# Designing a nanobody against a ferredoxin–NAD(P)(+) reductase

Target, ferredoxin–NAD(P)(+) reductase from unclassified Planctomycetota (possibly one domain of it): MPKITFEPTGMSYDVAAGTSYLEFCQDNEVPHDFGCTVGSCGTCRCVVAAAPGAVNEISDDERDTVEMATDFDGARLGCQLVIKGDVSIRPVD

Starting nanobody, numbered sequentially along the chain: QVQLVESGGGVVQAGGSLRLSCAASGSTDNIYSTAWYRQAPGNVRRLVAAILSSGRVLNYEDSVRGRFTISRDNAENTVSLQMNSLKPEDTAIYYCNVYYRDLGRGRWRDSWGQGTQVTVSS

This is the structural model for those sequences.
Amino acid sequence: MPKITFEPTGMSYDVAAGTSYLEFCQDNEVPHDFGCTVGSCGTCRCVVAAAPGAVNEISDDERDTVEMATDFDGARLGCQLVIKGDVSIRPVD
Amino acid sequence: QVQLVESGGGVVQAGGSLRLSCAASGSTDNIYSTAWYRQAPGNVRRLVAAILSSGRVLNYEDSVRGRFTISRDNAENTVSLQMNSLKPEDTAIYYCNVYYRDLGRGRWRDSWGQGTQVTVSS
């Protein structure tokens, strides 16, 4: 099963492939900030460490939003993540 | 918001013990978790142990399990790492980190201490 590690606490969770990261955080009370939840505000921005294919591909709309919100290369929006394999996630400023 | 001071580092022979302390001050009511990390020269900073503000231990790195104990003193707002049976491989700078809700900014944040050196000689 895919494993999500939330880096600020080091906690790991086994999830089903195809799990929405947003819903996972809501269900497990993970302390990750979310705002608009539709990918327009950048509040849920994070760095994802994962092998290729472990998360869904970034869309053009998400890329535009995340690039306006942060200078971290390869950052994602947590509200747009679909988990397919093992990942480690850290929210960023 | 939250300030951290680490203490207790030093030089010790293999097999010895040290106790690290992390004292938190400031807006400590909103601390979610406290963790110890360590960074050996030339390596990334890695989690050693973590504990919830409730006192529930979240994790230990496999290499320290059974030798290190993380604990919380609620009266002093301190988190300690008791390190027993120390090995040269434990040599690193040890950092305290808290993850907390920053009410002024309305978001989750962390704070780091300055680090304390632990050196284990063979």

All structures and binding outcomes here are computed predictions, not laboratory measurements.

## Mutant 1

Problem: Are tyrosine 32 to serine and glycine 106 to leucine tolerated together?

Solution: No, predicted affinity falls. In CDR1, Tyr32 rests against the target's Thr9 and Pro31, while Gly106 in CDR3 grazes target Asp33. The mutant cannot be placed reliably. Losing the ring or adding bulk at 106 could be responsible.

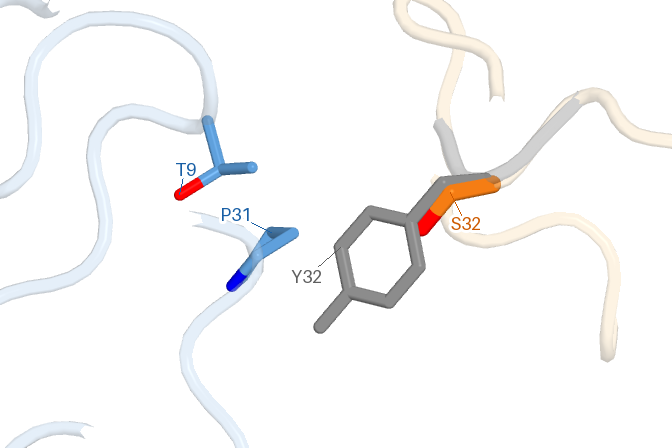
Tyrosine 32 to serine, overlaid on the earlier pose near Thr9 and Pro31, with the old side chain gray, the new orange and target residues blue. Here and below, any dashes link polar atoms that lie close in one sampled model; the discussion ignores those that don't recur across predictions.

## Mutant 2

Problem: Changing serine 33 to glutamate makes a better binder. Agree or disagree?

Solution: Disagree; it is predicted to bind worse. Ser33 in CDR1 lies just within reach of target Pro8 and Thr9, neither of which offers a countercharge. Glutamate leaves the binding pose uncertain.

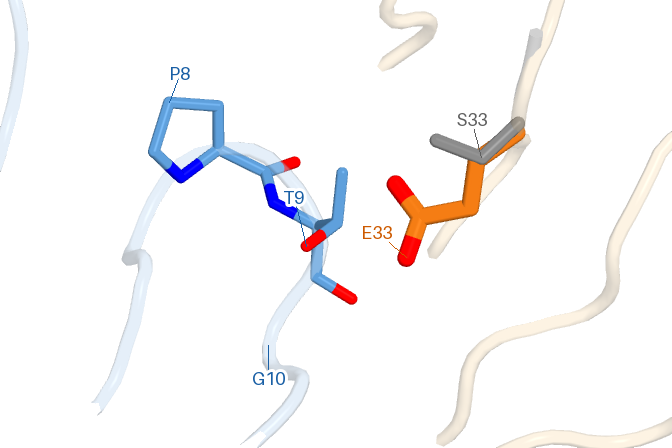
Serine 33 to glutamate, with target Pro8, Thr9 and Gly10.

## Mutant 3

Problem: Is binding gained or reduced with arginine 101 to histidine?

Solution: Reduced, in the prediction, and no dependable pose emerges. Arg101 in CDR3 forms a salt bridge with target Asp33. Histidine, shorter and mostly neutral, probably cannot replace it.

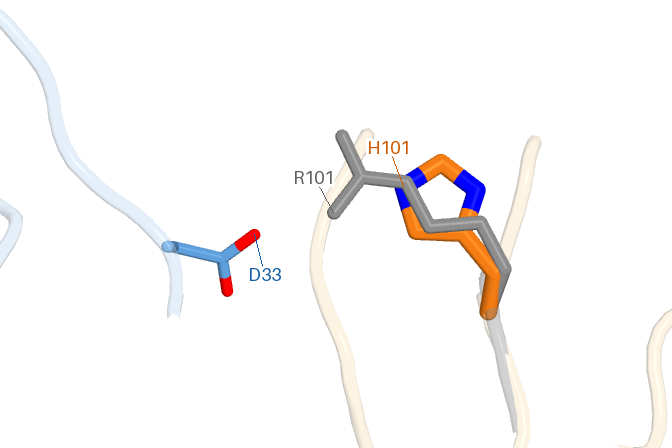
Arginine 101 to histidine, with target Asp33.

## Mutant 4

Problem: Is serine 33 to lysine tolerated without loss of affinity?

Solution: No, computed affinity drops and the pose is again unresolved. Both charges now fare poorly beside target Pro8 and Thr9, suggesting that long, charged side chains do not suit this spot.

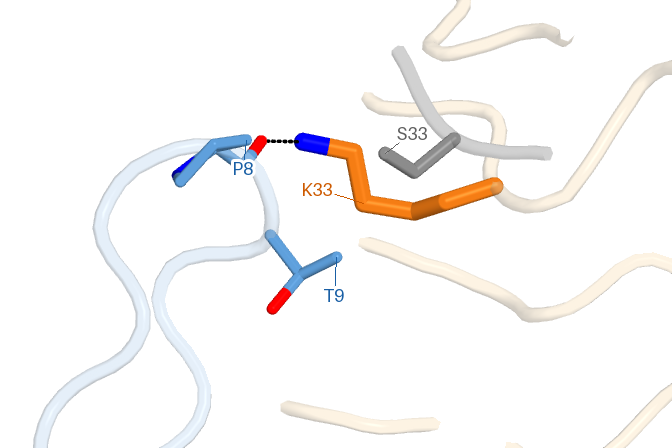
Serine 33 to lysine, with target Pro8 and Thr9.

## Mutant 5

Problem: Tryptophan 108 to isoleucine improves binding. Agree or disagree?

Solution: Disagree; modelled binding weakens. Trp108 in CDR3 spreads across target Pro31, His32 and Asp33, and its backbone hydrogen-bonds to Asp33. Isoleucine yields no trustworthy pose, perhaps because it cannot cover the same broad surface.

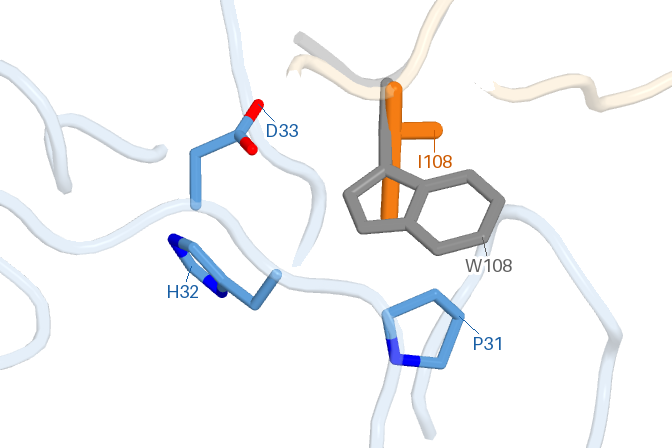
Tryptophan 108 to isoleucine, overlaid on the earlier pose near target Pro31, His32 and Asp33.

## Mutant 6

Problem: Is binding gained or reduced with tyrosine 99 to valine?

Solution: Reduced, by prediction, with the pose left in doubt. Tyr99 in CDR3 nestles against target Phe6, Pro8 and Pro31 and hydrogen-bonds to the Pro31 backbone. Valine lacks both the ring and the hydroxyl, which likely explains the loss.

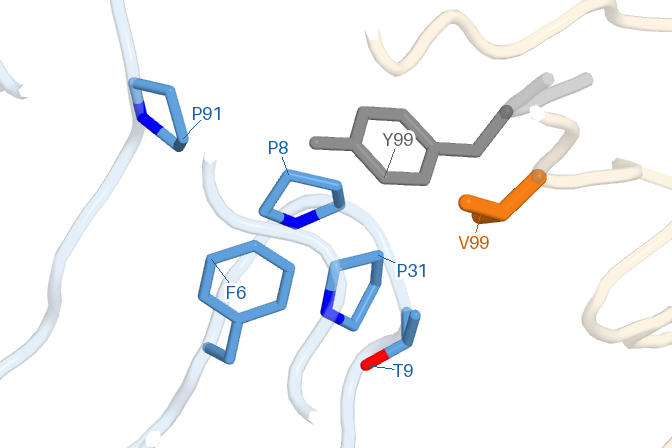
Tyrosine 99 to valine, with target residues including Phe6, Pro8 and Pro31.

## Mutant 7

Problem: Is leucine 58 to threonine tolerated without loss of affinity?

Solution: Yes, and predicted affinity rises greatly, making this the best design so far. Leu58 in CDR2 lies against target Thr9 and Met11. Threonine keeps the Met11 contact, adds Gly10 and hydrogen-bonds to the Thr9 backbone.

Elsewhere, binder Ser33 now bonds to the target's Pro8 backbone and packs against Thr9, and binder Arg56 reaches Met11. Framework Tyr37 loses its bond to the target's Glu7 backbone. A smaller, polar side chain seems to let this target loop settle more snugly.

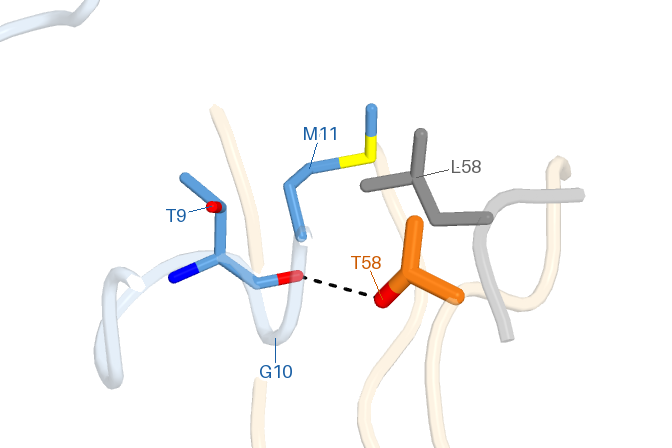
Leucine 58 to threonine, with target Thr9, Gly10 and Met11.

## Mutant 8

Problem: Asparagine 59 to arginine beats the best design so far. Agree or disagree?

Solution: Disagree; predicted binding is about equal, so Asn59 stays. This CDR2 residue touches target Gly10 and hydrogen-bonds to its backbone. Arginine keeps the touch but bonds to target Ser12 instead. Binder Tyr37 gains hydrogen bonds to target Glu7 and Arg90, and binder Asp110 a salt bridge to Arg90, without net benefit.

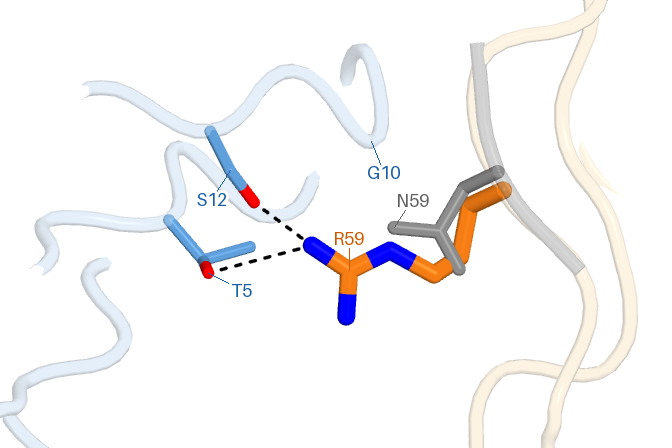
Asparagine 59 to arginine, with target Thr5, Gly10 and Ser12.

## Mutant 9

Problem: Is binding gained or reduced with arginine 56 to isoleucine plus glycine 106 to lysine?

Solution: Neither; computed binding is essentially unchanged, and the pair is set aside. In CDR2, Ile56 gives up arginine's contact with target Met11. Lys106, like glycine, only brushes target Asp33, forming no salt bridge. Binder Tyr37 gains a hydrogen bond to target Glu7. The changes may be individually neutral or may offset each other.

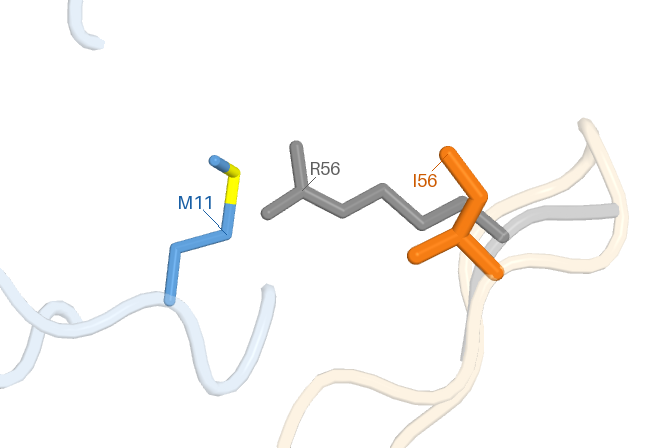
Arginine 56 to isoleucine, with target Met11.

## Mutant 10

Problem: Is asparagine 59 to leucine tolerated without loss of affinity?

Solution: Yes, and predicted affinity improves, so this becomes the best design so far. Leucine still lies against target Gly10 but gives up the backbone hydrogen bond. Binder Tyr37 bonds to target Glu7, and binder Asp110 pairs with target Arg90. Both contacts also appear with Arg59, so they alone cannot explain the gain. Nonpolar cover over Gly10 may help.

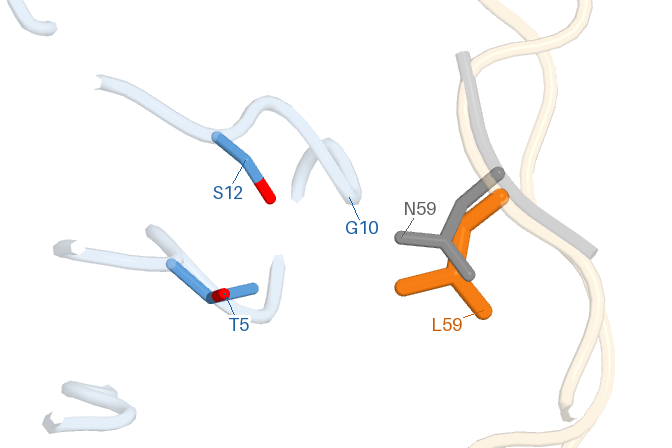
Asparagine 59 to leucine, with target Thr5, Gly10 and Ser12.

## Mutant 11

Problem: Threonine 58 to tyrosine with tyrosine 99 to glycine gives a better binder. Agree or disagree?

Solution: Disagree; it is predicted to bind far worse, with no credible pose. A bulky ring replaces the threonine bonded to target Thr9, and glycine removes the ring that meets target Phe6, Pro8 and Pro31. Either change could be enough.

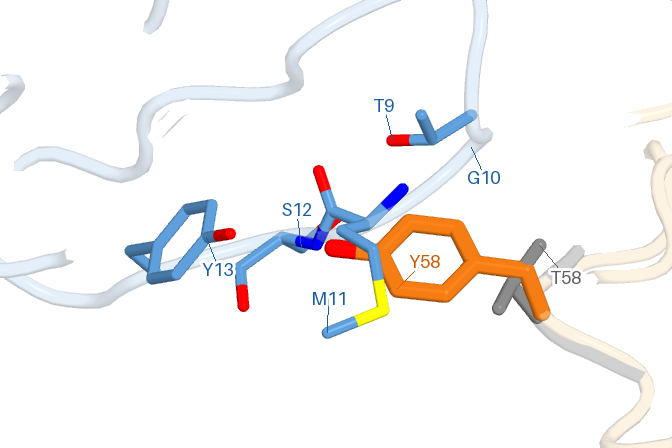
Threonine 58 to tyrosine, overlaid on the earlier pose near target Thr9 through Tyr13.

## Mutant 12

Problem: Is binding gained or reduced when arginine 107 and tryptophan 108 both change to tyrosine?

Solution: Sharply reduced, in the model, and the pose becomes unreliable. Arg107 in CDR3 forms a salt bridge with target Asp93 but also sits near the like-charged target Arg45. Tyrosine removes both attraction and repulsion. At 108, it offers a smaller ring to target Pro31, His32 and Asp33. The two effects cannot be separated.

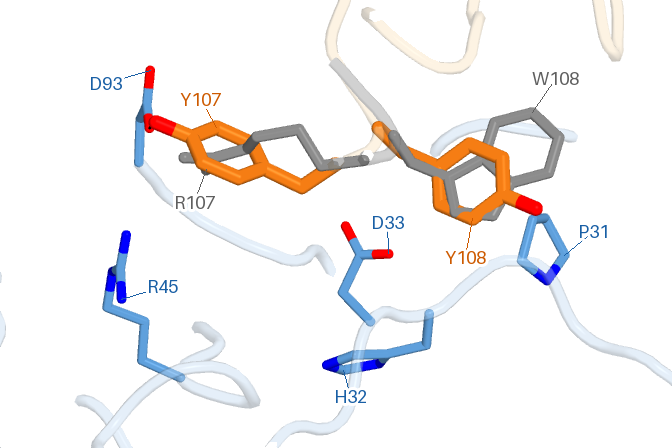
Arginine 107 and tryptophan 108 to tyrosine, with target Pro31, His32, Asp33, Arg45 and Asp93.

## Mutant 13

Problem: Are arginine 56 to leucine and asparagine 97 to glutamine tolerated together?

Solution: No, predicted affinity falls steeply. Leu56 loses hold of target Met11. In CDR3, Asn97 only skims target Arg90, whereas the longer glutamine hydrogen-bonds to the target's Pro8 backbone.

Binder Ser33 loses its own bond to that backbone, and binder Tyr37 parts from target Glu7. New packing of binder Val57 and Leu59 on Met11, and Tyr99 on Thr9, does not compensate. Glutamine may displace a better arrangement, though Leu56 could also be responsible.

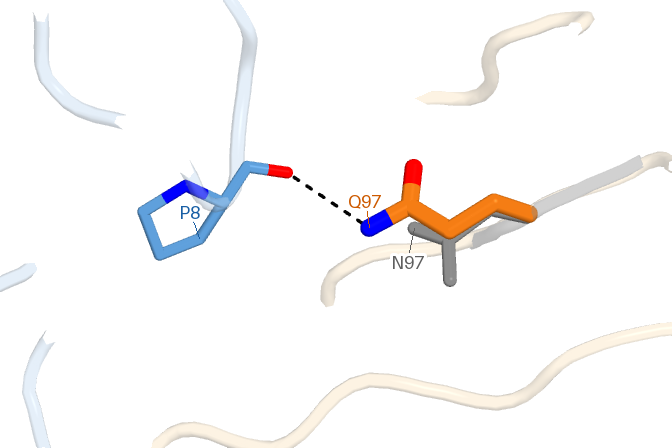
Asparagine 97 to glutamine near target Pro8, with the old binder overlaid on the new pose.

## Mutant 14

Problem: Arginine 56 to tyrosine strengthens binding. Agree or disagree?

Solution: Disagree; computed binding is much weaker. Tyr56 makes no lasting target contact, but neither does Ile56 in mutant 9, which holds level. The likelier cause is that binder Thr58 loses its bond to target Thr9 and its packing on Gly10 and Met11. New contacts from binder Tyr37 to the Glu7 backbone, Leu52 to Thr9 and Leu59 to Met11 do not make up for it.

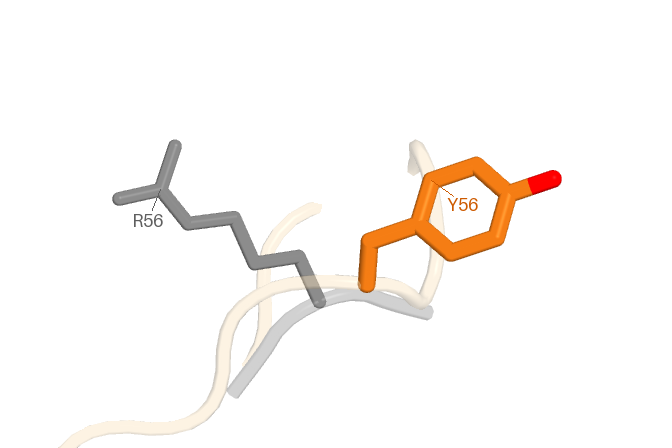
Arginine 56 to tyrosine, with the old binder overlaid on the new pose and no target residue near enough to draw.

## Mutant 15

Problem: Is binding gained or reduced with alanine 35 to leucine plus serine 54 to asparagine?

Solution: Gained, by prediction, and both changes join the best design so far. In CDR1, Ala35 hardly reaches target Pro8, while leucine packs against its nonpolar ring. Position 54 in CDR2 has no steady target contact before or after. Binder Asp110 loses its salt bridge to target Arg90. Filling space beside Pro8 is a plausible explanation, but neither change is tested alone.

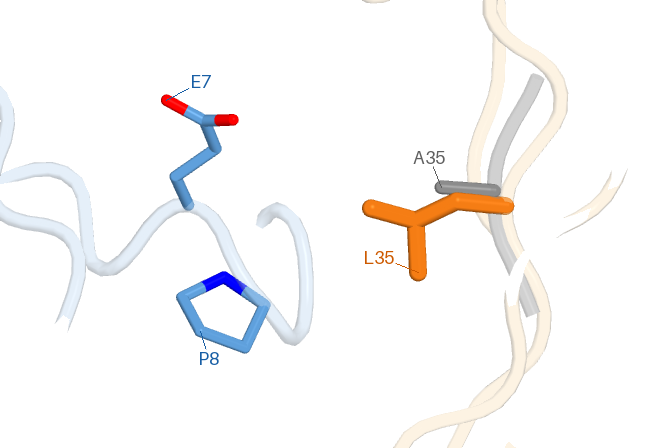
Alanine 35 to leucine, with target Glu7 and Pro8.

## Mutant 16

Problem: Is serine 33 to isoleucine tolerated without loss of affinity?

Solution: No, predicted affinity declines, and Ser33 stays. Isoleucine still packs against target Thr9 but loses serine's hydrogen bond to the Pro8 backbone. Binder Leu35 shifts from Pro8 to Thr9, and binder Tyr37 lets go of target Glu7. Together with glutamate and lysine, this suggests that larger side chains crowd the site.

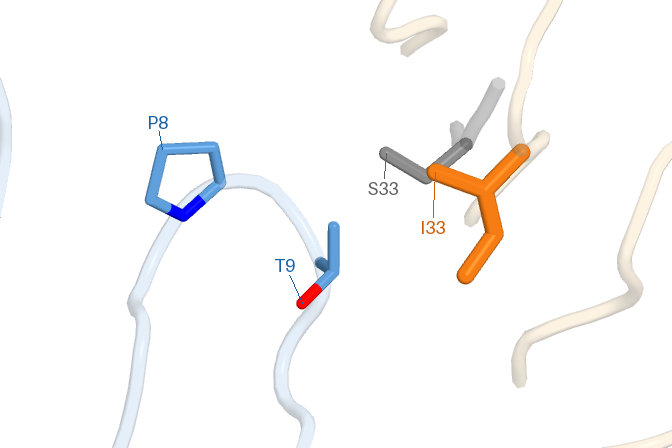
Serine 33 to isoleucine, with target Pro8 and Thr9.

## What this target wants

The best design overall is mutant 15, carrying Leu35, Asn54, Thr58 and Leu59. It has a confidently modelled interface and is predicted to bind far better than the starting nanobody.

Final sequence: QVQLVESGGGVVQAGGSLRLSCAASGSTDNIYSTLWYRQAPGNVRRLVAAILSNGRVTLYEDSVRGRFTISRDNAENTVSLQMNSLKPEDTAIYYCNVYYRDLGRGRWRDSWGQGTQVTVSS

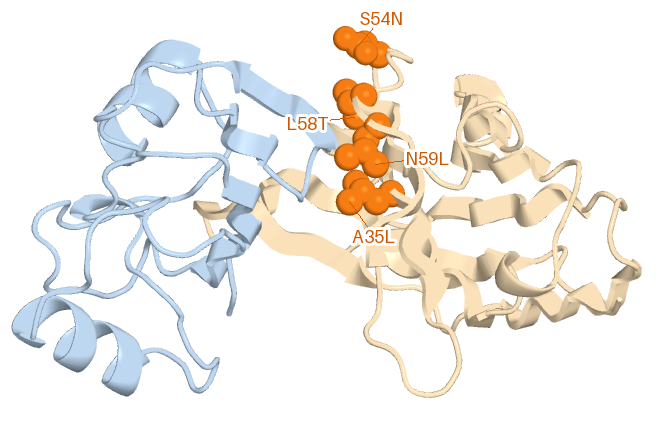
The final complex, with the target pale blue, the binder pale orange and side chains that differ from the start as orange spheres.

Along the target's stretch from Glu7 to Met11, the predictions favor small hydroxyl side chains at binder positions 33 and 58, hydrogen-bonded to the target's backbone. They also favor leucine at 59 over Gly10, and probably at 35 against Pro8. Binder Tyr37, Leu52 and Arg56 add contacts with Glu7, Thr9 and Met11, respectively.

Around target Pro31 to Asp33, they favor keeping the binder's Tyr99, Trp108 and probably Tyr32 as broad aromatic surfaces, with Arg101 supplying a positive charge for Asp33. Binder Arg107 is less clearly useful, since it ends up near target Arg45 without its Asp93 salt bridge.

The predictions argue against enlarging binder position 33, putting tyrosine at 56, shrinking the CDR3 aromatics or replacing Arg101 with histidine. They also discourage gaining new contacts at the expense of the hydrogen bonds from binder Ser33 and Thr58.